The target was a DUF4325 domain-containing protein from Betaproteobacteria.

Target sequence: MTTVMLAERAVGGRLLGSRPSAHAIRDLIEATLQAGDQVVLDFAGTDVTQSFIDELVGVLVLERGEDVLQSLVFRNCSPDTQTILHFVVSDRLDQLSQSRPVH

Starting antibody Fv, with each chain numbered sequentially (H: marks heavy-chain residues, L: light-chain residues, and no prefix the target's): VH: EVQLQQSGAELVKPGASVKLSCTASGFTFTDSKMHWVKQRPEQGLEWIGRIDPGDGNAKYDPKFQGKATITADTSSNTAYLQLSSLTSEDTAVYYCARLDYYFYWGQGTTLTVSS VL: DIVLTQSQKFMSTSVGDRVSVTCKASQNIFFLLAWYQQKPGQSPKALIYSTNVRASGVPDRFTGSGSGTDFTLTISNVQSEDLAEYFCQQDVSRPYTFGGGTKLEIK

All structures and binding effects described here were predicted by computation, and none was measured.

Following the changes of L:phenylalanine 30 to methionine, L:tyrosine 49 to glutamine and L:arginine 94 to threonine, the target was predicted to be bound worse than by the starting design. L:Met30 kept Leu69 but lost Glu66, and L:Gln49 gave up the tyrosine's hydrogen bond and packing with Thr83. L:Thr94 lost the arginine's salt bridge to Asp94 and hydrogen bond to Ser97, although H:Lys59 took these up. The starting design remained the current lead.

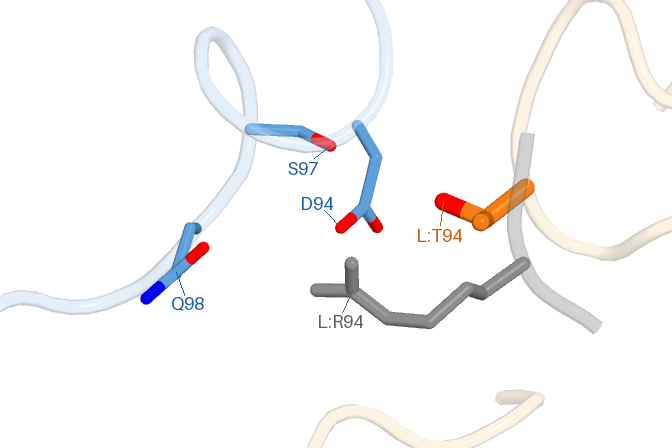
L:arginine 94 to threonine near Asp94, Ser97 and Gln98, with the old side chain gray, the new one orange and target residues blue. Only one of the repeated predictions is pictured each time, with dashes for its possible hydrogen bonds; only those that persist from model to model count as bonds in the text.

Judged against the current lead, H:tyrosine 101 to serine, H:phenylalanine 103 to tyrosine and L:arginine 94 to lysine conferred greatly diminished predicted binding. The variant could not be placed reliably on the target. In CDR-H3, H:Tyr101 had hydrogen-bonded to Gln50 and lain against Thr83 and Phe87, while H:Phe103 had met His86. Serine could hardly replace the tyrosine's ring, though its share of the loss was not isolated.

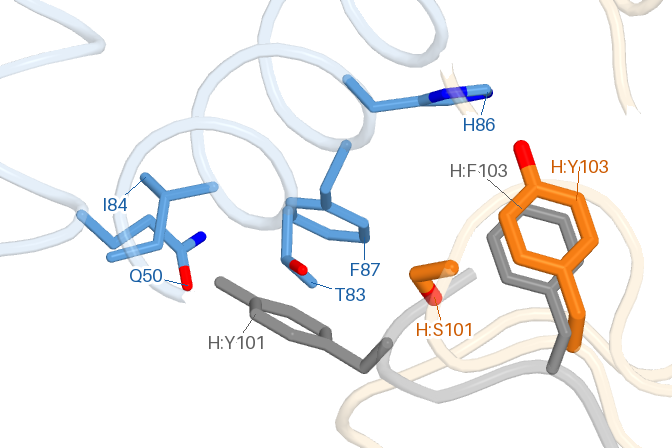
H:tyrosine 101 to serine and H:phenylalanine 103 to tyrosine, overlaid on the lead's pose near Gln50, Thr83, His86 and Phe87.

When H:aspartate 100 to isoleucine and L:leucine 32 to glycine were introduced, modelled binding was severely weakened. The positions all but lost their respective contacts with Phe87 and His86, and the binder settled differently, parting H:Phe103 from His86 as well. Glycine probably left a gap beside that histidine.

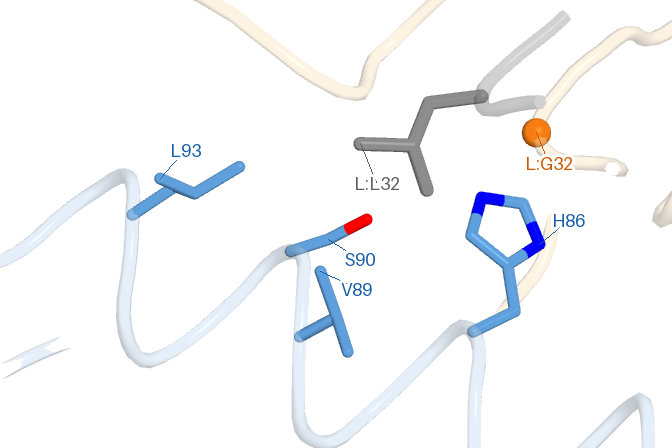
L:leucine 32 to glycine near His86, Val89, Ser90 and Leu93.

With L:phenylalanine 30 changed to valine and L:leucine 33 to arginine, recognition of the target was expected to deteriorate sharply. L:Val30 exchanged Glu66 for Phe74. L:Arg33 reached His86, but the binder moved, and L:Leu32 and H:Phe103 lost that residue. Position L:33 usually faces the antibody core, where a charge may have distorted CDR-L1.

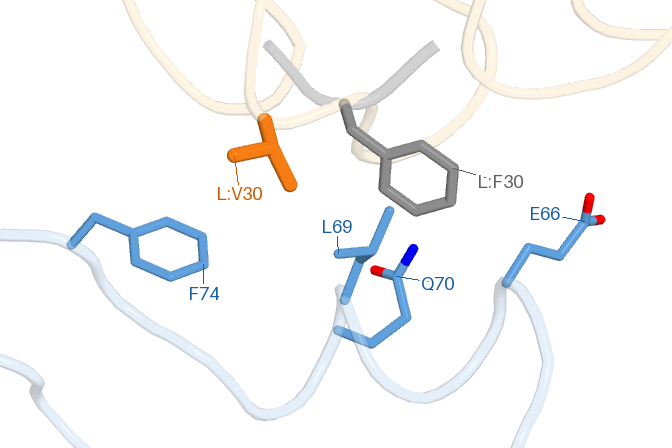
L:phenylalanine 30 to valine near Glu66, Leu69, Gln70 and Phe74.

The binder bearing H:asparagine 57 to aspartate, L:leucine 32 to phenylalanine and L:arginine 94 to glycine was predicted to underperform the current lead by far. No dependable complex emerged. The changes altered a hydrogen-bond partner of Gln98, added bulk beside His86 and removed a salt bridge to Asp94, and any of these could have been responsible.

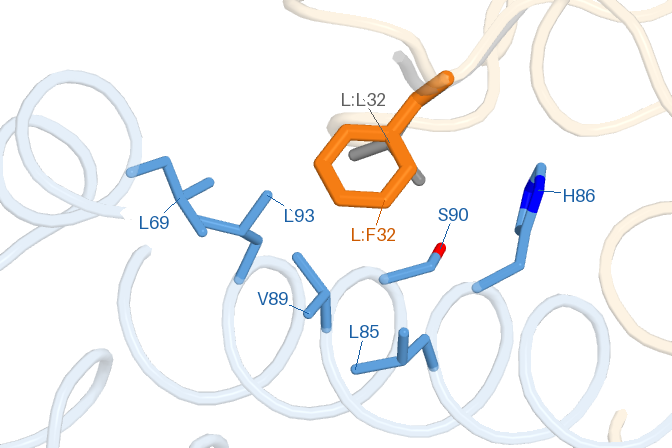
L:leucine 32 to phenylalanine, overlaid on the lead's pose near Leu85, His86, Val89 and Leu93.

Following the single change of H:aspartate 100 to glutamate, the target was predicted to be bound far worse. The aspartate had rested against Phe87, whereas the variant had no trustworthy placement. That contact did not explain so large an effect from one added methylene group.

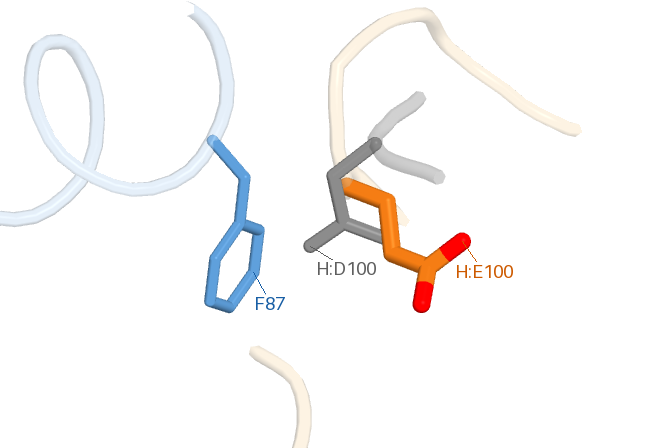
H:aspartate 100 to glutamate beside Phe87.

Against the current lead, H:aspartate 31 to methionine, H:aspartate 100 to tyrosine and L:arginine 94 to aspartate conferred much poorer computed binding. The binding geometry was again uncertain. Both heavy-chain positions had bordered Phe87, H:Asp31 only marginally. Reversing the charge at L:94 plausibly turned attraction to Asp94 into repulsion.

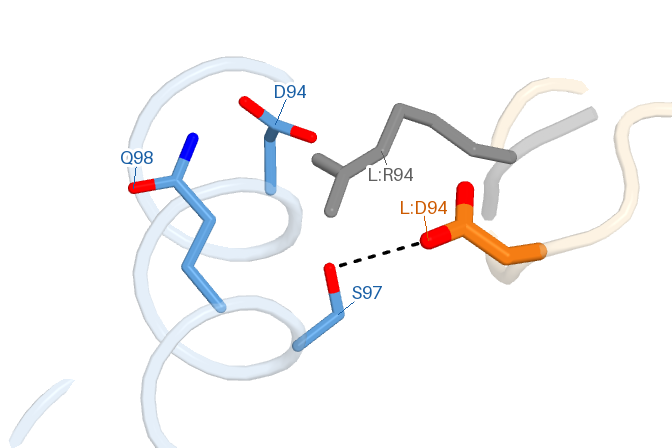
L:arginine 94 to aspartate near Asp94, Ser97 and Gln98.

When H:aspartate 100 to glutamate, H:tyrosine 102 to histidine and L:arginine 94 to tyrosine were introduced, predicted binding improved. L:Tyr94 replaced the salt bridge with a hydrogen bond to Asp94 and laid its ring against Asp94 and Ser97. H:Glu100 met Ser90 instead of Phe87, H:His102 grazed Thr83, and L:Phe30 gained Gln70. Because the glutamate had fared badly alone, its effect evidently depended on the accompanying changes. All three were carried into the new lead.

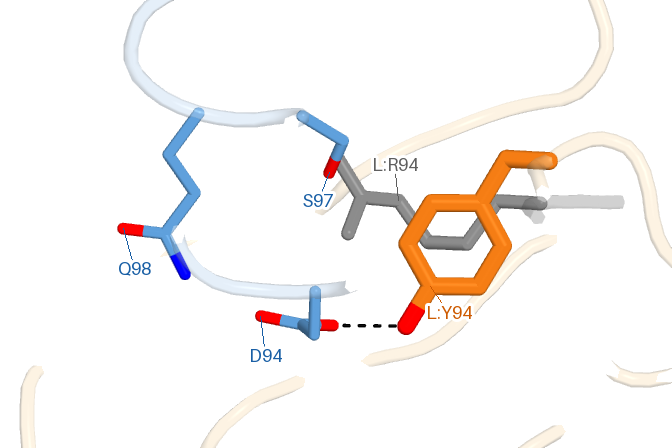
L:arginine 94 to tyrosine near Asp94, Ser97 and Gln98.

With H:alanine 58 changed to threonine, recognition was expected to continue essentially unaltered. Neither side chain at this CDR-H2 position engaged the target persistently, and the change was not retained.

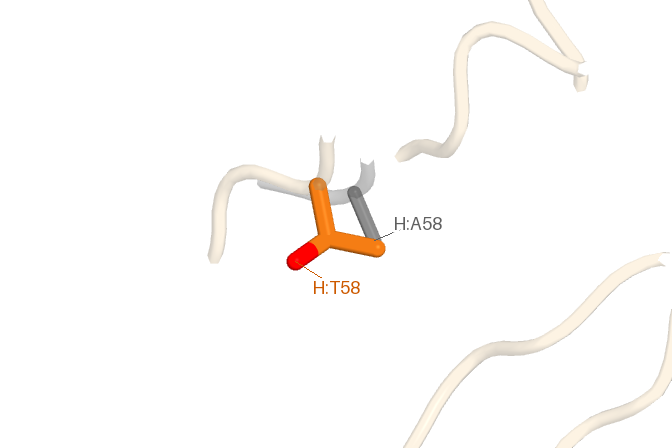
H:alanine 58 to threonine, with no target residue close enough to draw.

The binder bearing H:leucine 99 to isoleucine performed like the current lead in the prediction. Both isomers stayed clear of the target. H:Lys59 regained Gln98, while L:Asp91 lost a hydrogen bond to Ser90 and L:Tyr94 drew away from Ser97, apparently at little net cost. The leucine was kept.

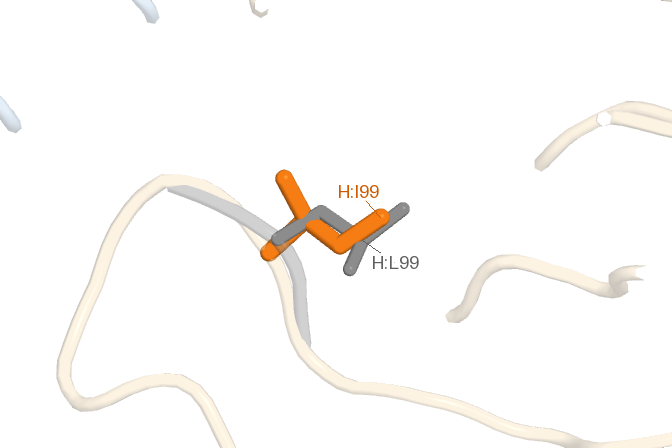
H:leucine 99 to isoleucine, with no target residue within drawing range.

Following the change of L:tyrosine 94 to serine, the target was predicted to be bound far worse. Serine kept a hydroxyl but no longer engaged Asp94 or Ser97, and a new salt bridge from H:Lys59 to Asp94 did not compensate. This suggested that the position needed a side chain long enough to reach the target helix.

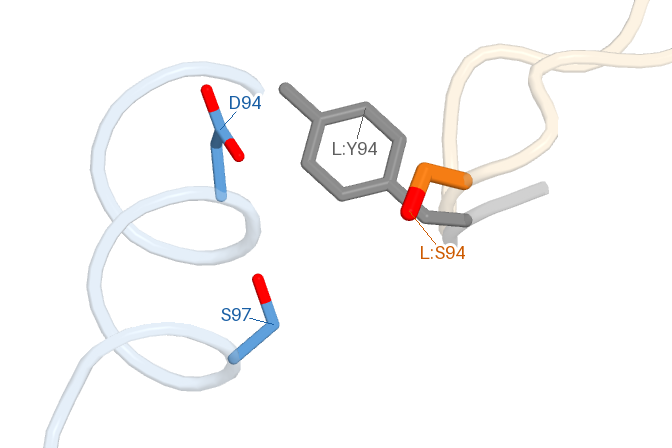
L:tyrosine 94 to serine near Asp94 and Ser97.

Judged against the current lead, H:aspartate 31 to glutamate, H:glutamate 100 to threonine and L:aspartate 91 to glutamine conferred diminished predicted binding. H:Glu31 lost a marginal contact with Phe87, and H:Thr100 still met Ser90. L:Gln91 kept the hydrogen bond to His86, but not the packing there or the bond to Ser90. H:Phe103 also left His86, so a looser fit around the histidine was a possible cause.

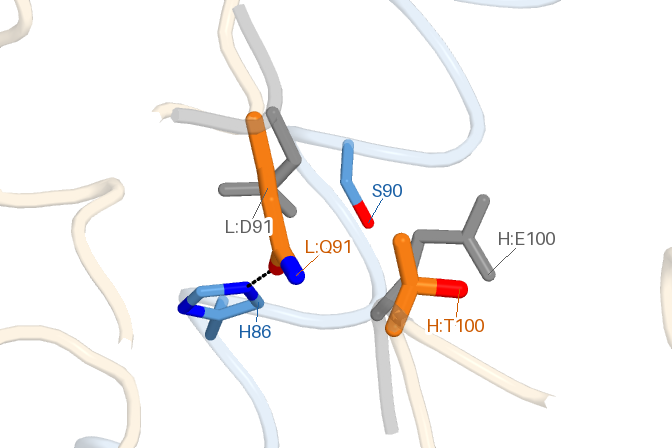
L:aspartate 91 to glutamine and H:glutamate 100 to threonine near His86 and Ser90.

When L:phenylalanine 30 to valine was introduced alone, modelled binding was greatly weakened. The ring had spanned Glu66, Leu69 and Gln70, and without it the complex could not be modelled with confidence. Together with the earlier methionine and valine variants, this suggested that the patch called for a broad ring as well as hydrophobicity.

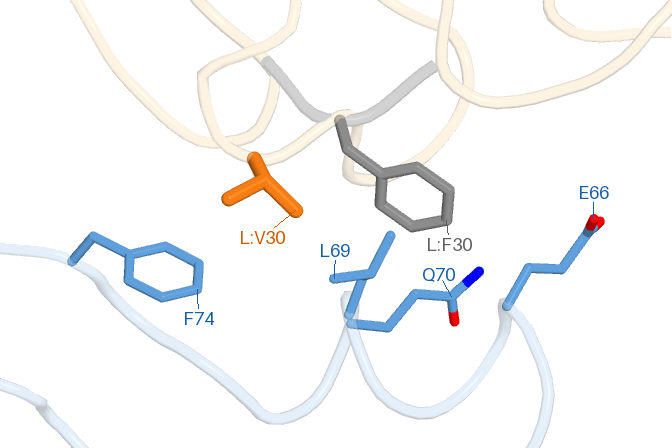
L:phenylalanine 30 to valine beside Glu66, Leu69, Gln70 and Phe74.

With H:aspartate 31 changed to serine and L:tyrosine 49 to leucine, recognition was expected to deteriorate. H:Ser31 remained at the fringe of Phe87. At framework position L:49, leucine lost both the hydrogen bond and the packing with Thr83 and only brushed His86, making it the likelier cause.

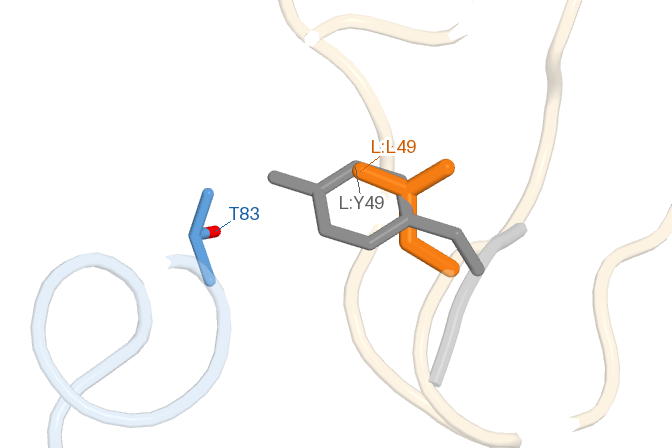
L:tyrosine 49 to leucine beside Thr83.

The binder bearing L:valine 92 to leucine was predicted to outperform the current lead. In CDR-L3, valine had scarcely reached Leu93, whereas the longer leucine lay against Glu66, taking that contact over from L:Phe30. It probably covered the edge of the site more fully. This variant became the current lead.

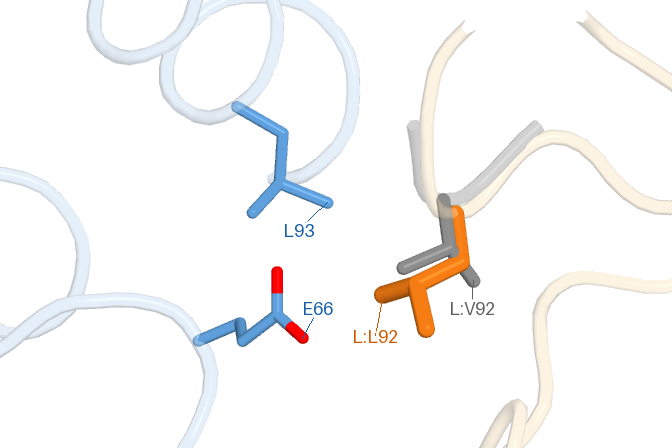
L:valine 92 to leucine near Glu66 and Leu93.

Following the change of L:asparagine 28 to tyrosine, the target was predicted to be bound far worse. The asparagine had made only glancing contact with Gln70, and the tyrosine made no lasting contact. So small a difference did not account for the result.

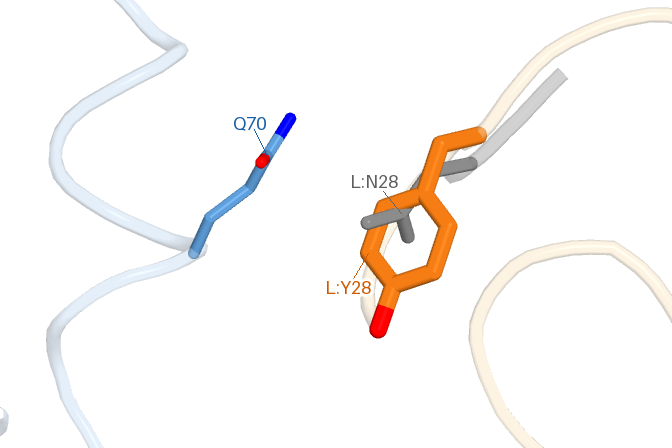
L:asparagine 28 to tyrosine near Gln70.

Against the current lead, L:tyrosine 49 to asparagine conferred greatly diminished computed binding. The short amide lost Thr83 and merely skimmed His86, and neighboring L:Ser50 lost its hydrogen bond to Gln82. Glutamine and leucine had also lost Thr83, suggesting that the tyrosine's combination of ring and distal hydroxyl mattered.

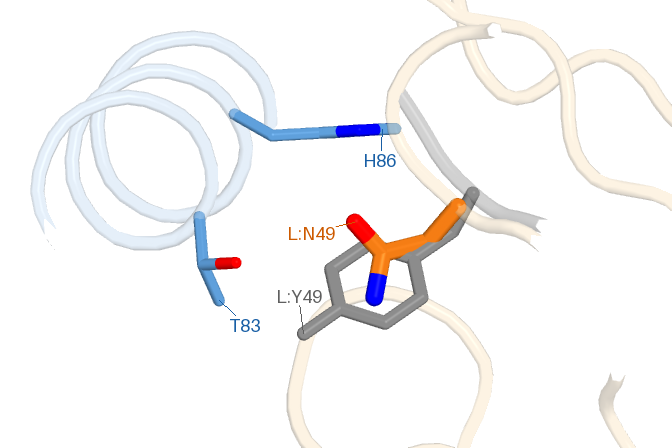
L:tyrosine 49 to asparagine near Thr83 and His86.

When H:leucine 99 to phenylalanine and L:leucine 92 to phenylalanine were introduced, predicted binding improved. L:Phe92 kept Glu66 and added Leu93, while H:Phe99 just reached His86. H:Glu100 moved from Ser90 to Phe87, H:Lys33 lost a salt bridge to Asp94, and L:Leu32 lost Val89. Wider nonpolar coverage may have outweighed these losses, although the two changes were not tested separately. Both were retained.

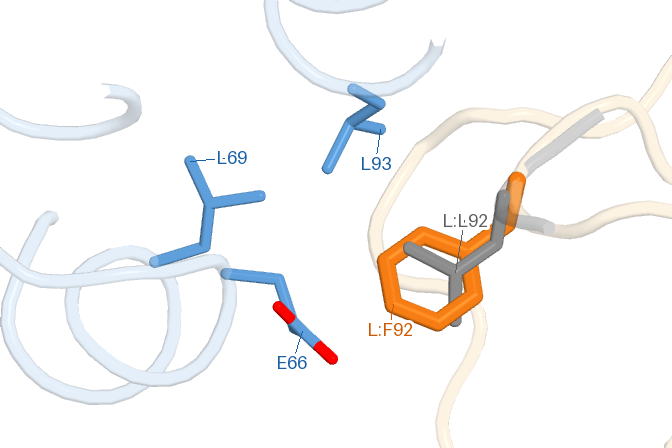
L:leucine 92 to phenylalanine near Glu66, Leu69 and Leu93.

This variant was the best design overall, with a confidently modelled interface and far better predicted binding than the start. It differed from the start by H:Phe99, H:Glu100, H:His102, L:Phe92 and L:Tyr94.

Final sequence: VH: EVQLQQSGAELVKPGASVKLSCTASGFTFTDSKMHWVKQRPEQGLEWIGRIDPGDGNAKYDPKFQGKATITADTSSNTAYLQLSSLTSEDTAVYYCARFEYHFYWGQGTTLTVSS VL: DIVLTQSQKFMSTSVGDRVSVTCKASQNIFFLLAWYQQKPGQSPKALIYSTNVRASGVPDRFTGSGSGTDFTLTISNVQSEDLAEYFCQQDFSYPYTFGGGTKLEIK

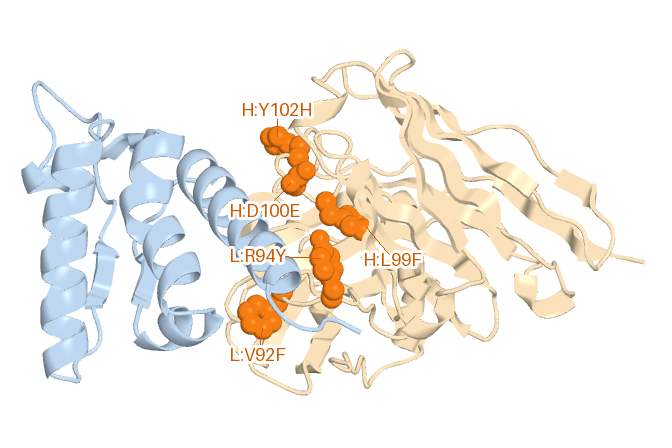
The whole final complex, with the target pale blue, the binder pale orange and side chains that differ from the start as orange spheres.

The predictions favored aromatic side chains spread across the target's largely helical face. These were phenylalanine at L:30 against Leu69 and Gln70, a large hydrophobic residue at L:92 toward Glu66 and Leu93, and tyrosines combining packing with hydrogen bonds at L:49 (Thr83) and L:94 (Asp94). H:Tyr101 played a similar role at Gln50, Thr83 and Phe87, though it was never varied alone. His86 lay at the center, enclosed by L:Phe31, L:Leu32, L:Ser50 and H:Phe103 and hydrogen-bonded by L:Asp91. The modelled interface also paired H:Lys33 with Asp91 and H:Arg50 with Asp94, but neither these cations nor L:Phe31, which also covered Phe74, Leu85 and Val89, was tested.

The predictions disfavored smaller replacements for the rings at L:30, L:49 and L:94, and tyrosine at L:28. Variants that altered L:Leu32, put arginine at L:33 or placed an acid at L:94 also fared poorly, always alongside other changes. Conservative changes at H:58 and H:99 made little difference, and glutamate at H:100 was favored only in combination.